The target was a hemerythrin HHE cation binding domain protein from Thomasclavelia.

Target sequence: MTNNIIKDLEADHQKILAFVNELEQRLIEFMEANIFDYEQMKRDILFIREFADKEHHQREEKILFRYMIEYLGKVAENLVRHGMIVEHDLARLYVKQWDEALQRYHRNHLLIDKLTIISNGHAYCMLLRRHIEKEDTVVYPFAKKHLSEEIFAEMIKENQNY

Starting nanobody, numbered sequentially along the chain: QVQLQESGGGLVQAGGSLRLSCAASGTTVSTASMGWYRQAPGKEREFVATINVADFITYADSVKGRFTISRDNAKNTVYLQMNSLKPEDTAVYYCAVRNTRLGGRQYWGQGTQVTVSS

Structure prediction before any mutation:
């Protein structure tokens, strides 16, 4: 009953969605009005890497998804390993490409780098929205339904040390 | 109409402390990205600290460990606690807000003067 890891992860989703809305607006302003704030985009990428990835996605991978793969069989493995973890890696790739283009654009202000910032930043936004919806409506309910209370107790202990 | 009112500035000796306040109206600090910036005479405005919509906090390297940003949602107010002040912290300090309801633009307060004497 006490499932602090899934509740913590769902709370993170609300924070990530709020951030994604702000990022998307910043990208629109960059696209339409050429409003460019290099330091703010560096802070955006820092948030993604330290919170959305480190605190959230890596916690999912190292705790929740690992237990799902170990205890819930091939259906869980396909859902998590071939679905959700692939999407985590794709998000990491978009951020990497965005960060690299951000550094080039800051130096040279080339239009191709502006396009790369906007396209990868927006791809991140779209991916995260779809990804979060799948986790909230499919993946987390599946875990809650099928993992035993004993397994959740083990995950809670690991989550406390994370 | 968005209004940001800074207060708490003043004259302080090096090593001292000040707490700046930014009272907001026309926007909700708990659902906005809030920040503090500063501008010394003859210099460009520079980043000091932000707290984003997810409560993620970032500081400029020059103030890490000495300054703390926070917000009080009940008072719709953002704070900057400044400890171990140095003469190079002397500047006009500005509060700023950004969120999607403001079209993503950064909106500024009037500023408050902080002067650190040696």
């Amino acid at each position: 009953m006490t499932n602090n890891i899934i509740k913590d992860l769902e709370a993170d989703h609300q924070k990530i969605l709020a951030f994604v809305n702000e990022l998307e607006q910043r990208l629109i302003e960059f696209m339409e009005a050429n409003i460019f704030d290099y330091e703010q985009m560096k802070r955006d990428i820092l948030f993604i890497r330290e919170f959305a990835d480190k605190e959230h996605h890596q916690r999912e991978e190292k705790i929740l998804f690992r237990y799902m793969i170990e205890y819930l069989g091939k259906v869980a493995e396909n859902l998590v390993r071939h679905g959700m973890i692939v999407e985590h890696d794709l998000a990491r790739l978009y951020v990497k490409q965005w960060d690299e283009a951000l550094q080039r654009y800051h130096r040279n202000h080339l239009l191709i780098d502006k396009l790369t910032i906007i396209s990868n930043g927006h791809a991140y936004c779209m991916l995260l929205r779809r990804h979060i919806e799948k986790e909230d409506t499919v993946v987390y309910p599946f875990a809650k339904k099928h993992l035993s209370e004993e397994i959740f107790a083990e995950m809670i202990k690991e989550n406390q040390n994370y | 109409q968005v209004q940001l009112q800074e207060s708490g500035g003043g004259l302080v000796q090096a090593g001292g402390s000040l707490r700046l306040s930014c009272a907001a109206s026309g926007t909700t600090v708990s659902t906005a990205s809030m920040g503090w910036y500063r501008q010394a005479p003859g210099k460009e405005r520079e980043f000091v600290a932000t707290i984003n919509v997810a409560d993620f906090i970032t500081y400029a390297d020059s103030v890490k460990g000495r300054f703390t940003i926070s917000r009080d949602n009940a008072k719709n107010t953002v704070y900057l606690q400044m400890n171990s002040l140095k003469p190079e912290d002397t500047a006009v300090y500005y509060c700023a807000v950004r969120n999607t309801r403001l079209g993503g633009r950064q909106y500024w307060g009037q500023g408050t003067q902080v002067t650190v004497s040696s």

All structures, and all verdicts on whether a swap strengthened, weakened or preserved binding, were computed rather than measured.

## Round 1

Computationally, the binder carrying p.Ala54Glu/p.Asn99Phe/p.Arg105His bound far less favorably than the starting nanobody, which remained the working design. In CDR2, Ala54 had rested against target Lys15 and Phe47. In CDR3, Asn99 had grazed target Glu22, and Arg105 had made a backbone hydrogen bond to target Glu29. The variant could not be placed reliably. Glutamate may have been too large and polar beside the target's aromatic ring, despite the nearby lysine, but its effect was not isolated.

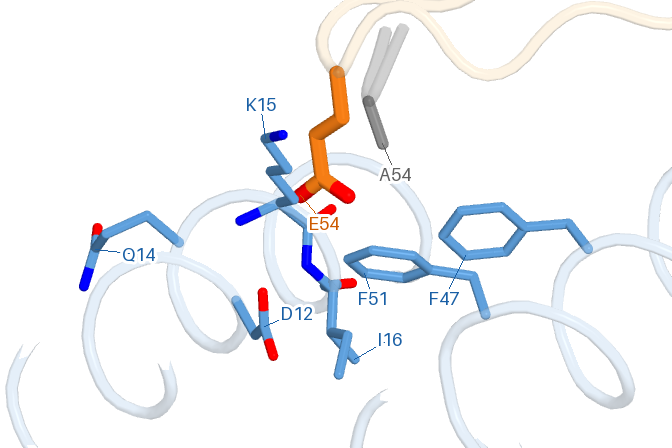
Binder p.Ala54Glu is overlaid on the earlier pose near target Lys15 and Phe47, with the old side chain gray, the new one orange and target residues blue. The close-ups each come from a single predicted structure, whose polar contacts are dashed; the description keeps to bonds found in a majority of the models.

## Round 2

Once p.Ser30Glu/p.Thr100Ser/p.Arg101Ser was introduced, the binder was predicted to bind more tightly, and it became the working design. Neither CDR1 position 30 nor CDR3 position 101 held a lasting contact before or after. Thr100 had packed against target Asn21 and Glu22, with a backbone hydrogen bond to the latter, whereas Ser100 only brushed target Gln25. These contacts did not explain the gain.

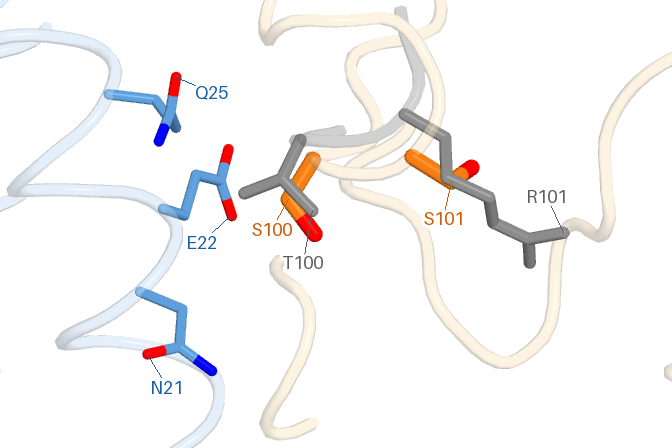
Binder p.Thr100Ser/p.Arg101Ser is shown with target Asn21, Glu22 and Gln25.

## Round 3

The p.Ser33Tyr/p.Val53Glu/p.Phe56Leu swaps severely compromised predicted affinity and were discarded. In the working design, CDR1 Ser33 hydrogen-bonded to target Glu22, Val53 lay against target Ala18 and Phe19, and Phe56 covered target Leu46, Phe47 and Glu50. No dependable complex emerged for the variant. Crowding at position 33, a charge against nonpolar residues and the loss of an aromatic ring were all plausible causes.

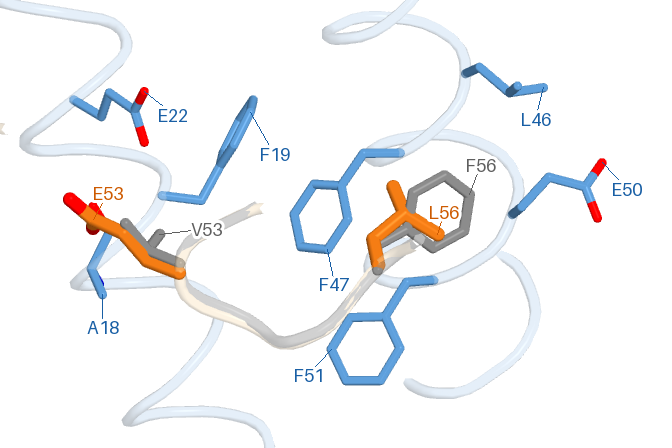
Binder p.Val53Glu/p.Phe56Leu is overlaid on the earlier pose beside target Ala18, Phe19, Leu46, Phe47 and Glu50.

## Round 4

With p.Ser33Phe/p.Asn52Asp/p.Ser100Arg, modelled binding suffered greatly, and the working design stood. Asn52 in CDR2 had lightly touched target Phe19 and Phe47, as Ser100 had target Gln25. The variant's position on the target was uncertain. Phenylalanine lacks the hydroxyl that Ser33 could offer target Glu22, and aspartate may have been costly to bury beside aromatic rings, although the bulky arginine could also have contributed.

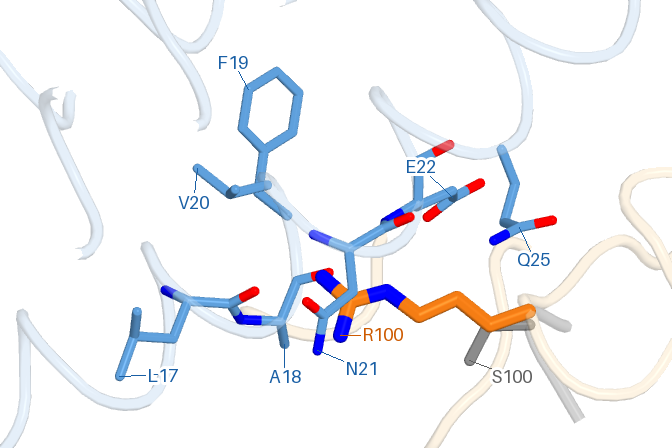
Binder p.Ser100Arg is overlaid on the earlier pose near target Ala18, Asn21, Glu22 and Gln25.

## Round 5

When p.Thr50Val/p.Asn52Tyr was tried, binding dropped according to the model, and the pair was set aside. Val50 skimmed target Arg43 much as threonine had. Tyr52 turned a slight contact into packing against target Phe19 and Phe47 and hydrogen-bonded to target Gln40 and Asp44. Binder Ala54 also gained contact with target Phe51, and binder Arg98 with target Arg26. The richer interface left the decline unexplained, unless pressing like-charged arginines together carried a cost.

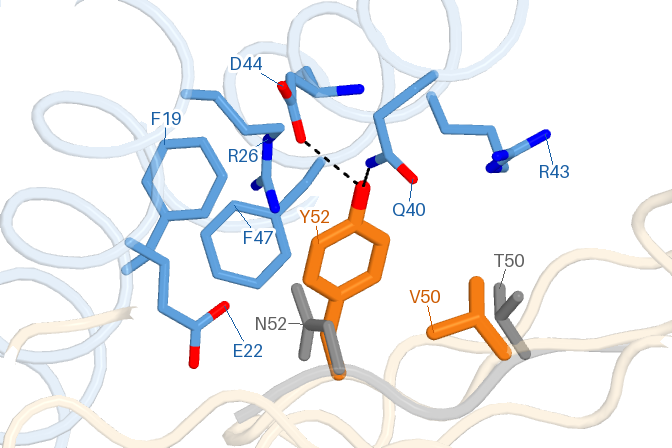
Binder p.Thr50Val/p.Asn52Tyr is shown with target Phe19, Gln40, Arg43, Asp44 and Phe47.

## Round 6

The binder carrying p.Ser33Asn/p.Gly104Ala was computed to bind less favorably than the working design and was not kept. Asn33 preserved the hydrogen bond to target Glu22. In CDR3, Ala104 packed against target Glu29, where glycine had only skirted Gln25 and Glu29. The contacts offered no clear cause, though the longer asparagine or the loss of glycine's backbone freedom might have introduced strain.

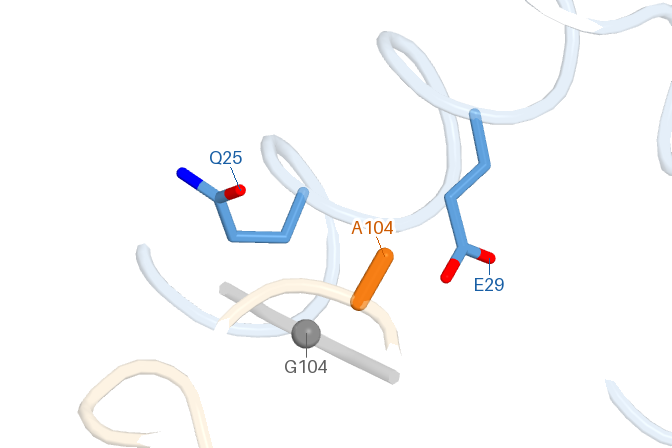
Binder p.Gly104Ala is shown beside target Gln25 and Glu29.

## Round 7

Once p.Val29Ile/p.Leu102Val was in place, the binder was expected to hold the target more tightly, and both swaps were carried forward. Position 29 in CDR1 and position 102 in CDR3 made no persistent target contact in either form. These modest changes in aliphatic size may have acted through loop shape, but no direct interaction accounted for the improvement.

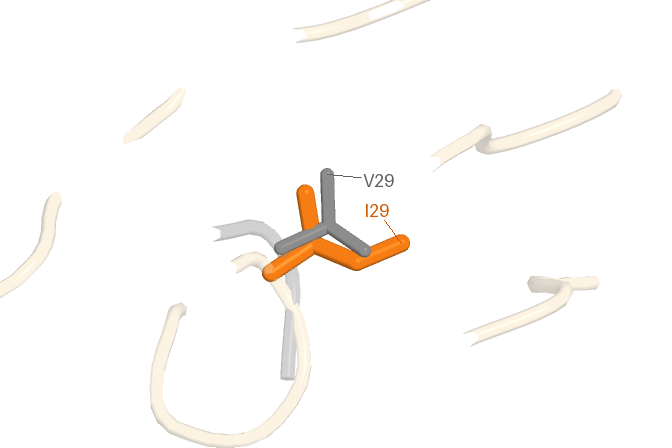
Binder p.Val29Ile is shown with no target residue close enough to draw.

## Round 8

The p.Thr50Pro/p.Phe56Tyr swaps sharply reduced computed affinity, leaving the working design unchanged. Thr50 had sat at the edge of target Arg43, and Phe56 against target Leu46, Phe47 and Glu50. The variant had no trustworthy binding geometry. Proline could have distorted the strand leading into the CDR2 loop, or the tyrosine hydroxyl could have fitted poorly in a largely nonpolar contact.

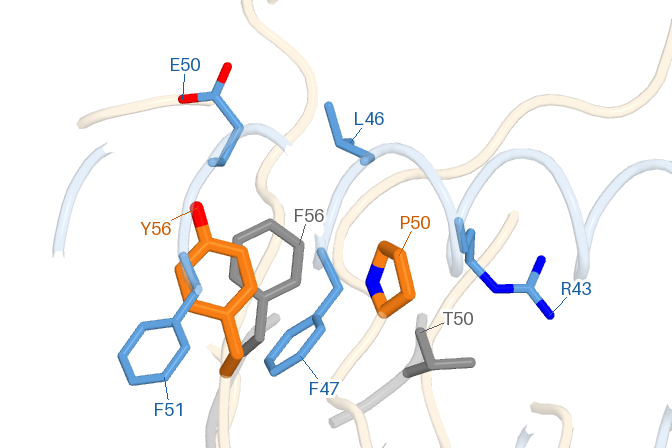
Binder p.Thr50Pro/p.Phe56Tyr is shown with target Arg43, Leu46, Phe47 and Glu50.

## Round 9

In the case of p.Val53Ile/p.Gly103Arg, predicted binding suffered heavily, and neither swap was retained. Val53 had packed against target Ala18 and Phe19, whereas Ile53 kept only Ala18. In CDR3, Arg103 remained as marginal to target Gln25 as glycine had been. Isoleucine may have fitted the helix surface less well, or arginine may have restricted the loop, but the contacts changed little for so large a loss.

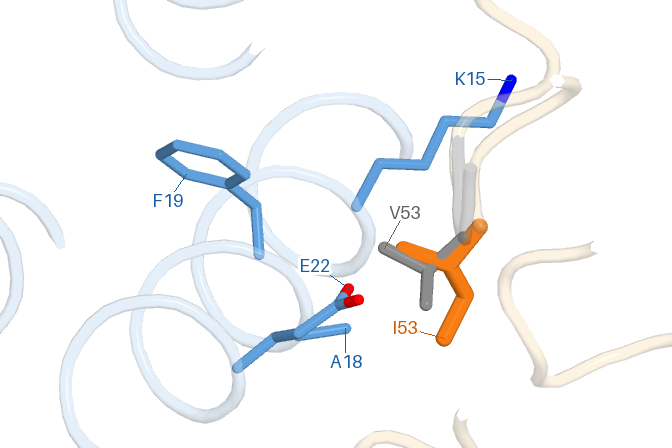
Binder p.Val53Ile is shown with target Lys15, Ala18, Phe19 and Glu22.

## Round 10

When p.Asn52Gly/p.Ala54Gly/p.Arg98Ser was tested, modelled binding fell steeply, and the working design was kept. Asn52 had by now settled against target Phe47, which Ala54 also contacted along with target Lys15. In CDR3, Arg98 had lain against target Glu22 and formed a salt bridge with Glu29, despite the like charge of target Arg26 nearby. No credible complex was obtained. Every swap shortened an interface side chain, so lost packing and lost charge pairing may both have mattered.

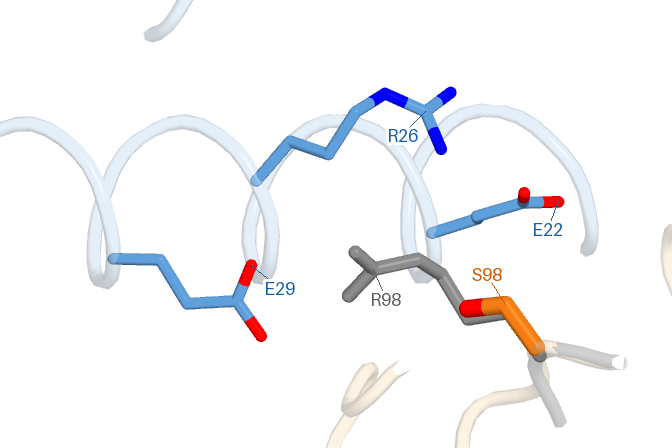
Binder p.Arg98Ser is overlaid on the earlier pose beside target Glu22, Arg26 and Glu29.

## Round 11

Computationally, the binder carrying p.Thr28Pro/p.Gln106Leu bound more favorably than the working design and replaced it. Neither CDR1 position 28 nor CDR3 position 106 engaged the target steadily, before or after. Elsewhere, Ser100 gained packing against target Ala18 and Glu22 and a backbone hydrogen bond to Asn21, while Val53 lost target Phe19. The benefit therefore seemed indirect, perhaps a better seating of CDR3, and could not be assigned to either swap alone.

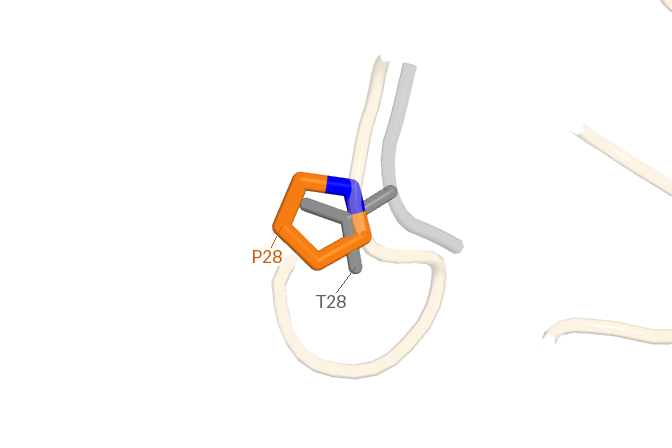
Binder p.Thr28Pro is shown without target residues, none being near enough to draw.

## Round 12

Once p.Phe56Trp/p.Ser101Phe was introduced, the binder was predicted to bind far more loosely, and the variant was dropped. Phe56 had still occupied the patch formed by target Leu46, Phe47 and Glu50, and Ser101 had just reached target Asn21. The variant could not be positioned with any certainty. Tryptophan may have been too large for that patch, although the new ring at position 101 could equally have disturbed CDR3.

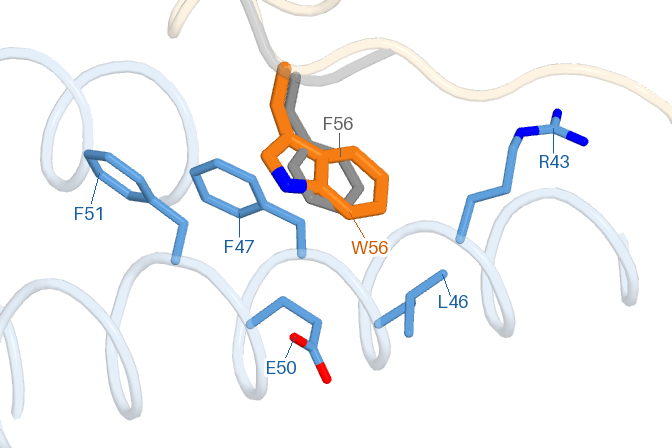
Binder p.Phe56Trp is shown with target Leu46, Phe47 and Glu50.

## Round 13

The p.Ser33Asn/p.Val102Thr swaps greatly weakened predicted affinity and were not carried forward. Asn33 again hydrogen-bonded to target Glu22, while Thr102 gave up valine's faint contact with target Asn21. The binder shifted: Asn52 left target Phe47, and Arg98 exchanged its contacts with target Glu22 and Glu29 for a salt bridge with target Asp37. As in round 6, keeping the hydrogen bond at position 33 was insufficient, which suggested that side-chain size there might also matter.

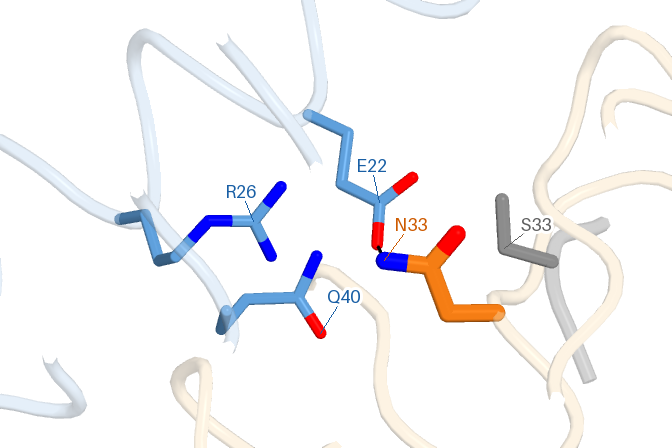
Binder p.Ser33Asn is shown with target Glu22, Arg26 and Gln40.

## Round 14

With p.Asn99Asp/p.Val102Leu, computed binding suffered badly, so the working design stayed. The glancing contacts of Asn99 with target Glu22 and of Val102 with target Asn21 disappeared. Binder Arg98 also lost its packing against target Glu22, and Ser100 lost target Ala18 and the backbone hydrogen bond to Asn21. Repulsion between the new aspartate and target Glu22 may have loosened CDR3, though the return to leucine also undid part of round 7.

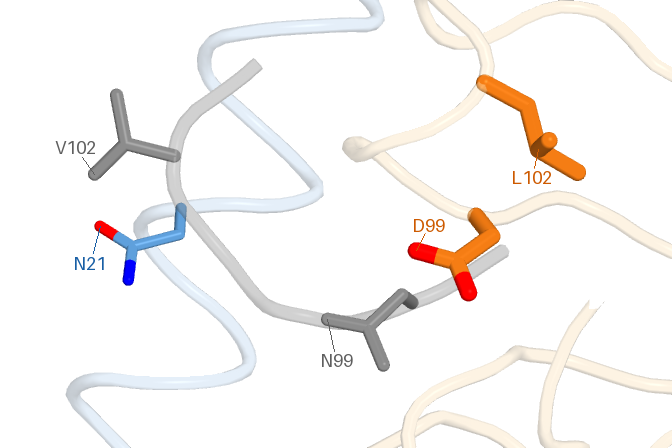
Binder p.Asn99Asp/p.Val102Leu is shown near target Asn21.

## Round 15

When p.Ser33Asn/p.Thr58Glu/p.Arg98Tyr was tried, binding dropped sharply in the model, and the swaps were rejected. Ser33 had hydrogen-bonded to target Glu22, CDR2 Thr58 had leaned on target Arg43, and Arg98 had paired with target Glu29. The variant yielded no reliable arrangement. Glutamate might in principle have paired with target Arg43, but tyrosine could not replace the existing salt bridge, and Asn33 had already accompanied other losses.

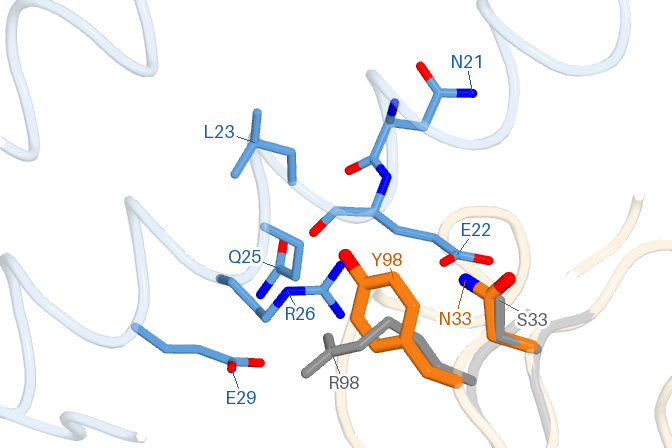
Binder p.Ser33Asn/p.Arg98Tyr is overlaid on the earlier pose near target Glu22, Gln25, Arg26 and Glu29.

## The resulting design

The best design was that of round 11, which carried p.Thr28Pro/p.Val29Ile/p.Ser30Glu/p.Thr100Ser/p.Arg101Ser/p.Leu102Val/p.Gln106Leu. It was predicted to bind far better than the starting nanobody, through a confidently modelled interface.

Final sequence: QVQLQESGGGLVQAGGSLRLSCAASGTPIETASMGWYRQAPGKEREFVATINVADFITYADSVKGRFTISRDNAKNTVYLQMNSLKPEDTAVYYCAVRNSSVGGRLYWGQGTQVTVSS

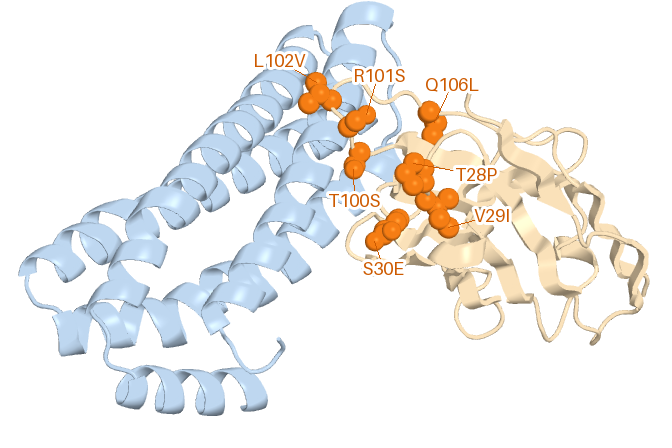
The final complex is shown with the target pale blue, the binder pale orange and the side chains that differ from the start as orange spheres.

Against these target helices, the predictions favored a CDR2 of compact side chains beside a phenylalanine: Asn52 on target Phe47, Val53 on target Ala18, Ala54 on target Lys15 and Phe47, and Phe56 across target Leu46, Phe47 and Glu50. Target Arg43 was held by binder Thr58 and by the untested framework residues Tyr37 and Phe47. Around target Glu22, they favored a small hydrogen-bonding Ser33, a positive Arg98 reaching target Glu29, and a small Ser100 with a backbone hydrogen bond to target Asn21.

The predictions disfavored variants that enlarged position 33, replaced Phe56 or Arg98, or put acidic residues at positions 52 to 54 or 99, although no swap was tested alone. Added contacts did not ensure better predicted binding. The gains came from keeping the central contact residues while varying CDR1 and CDR3 positions that mostly lay off the interface.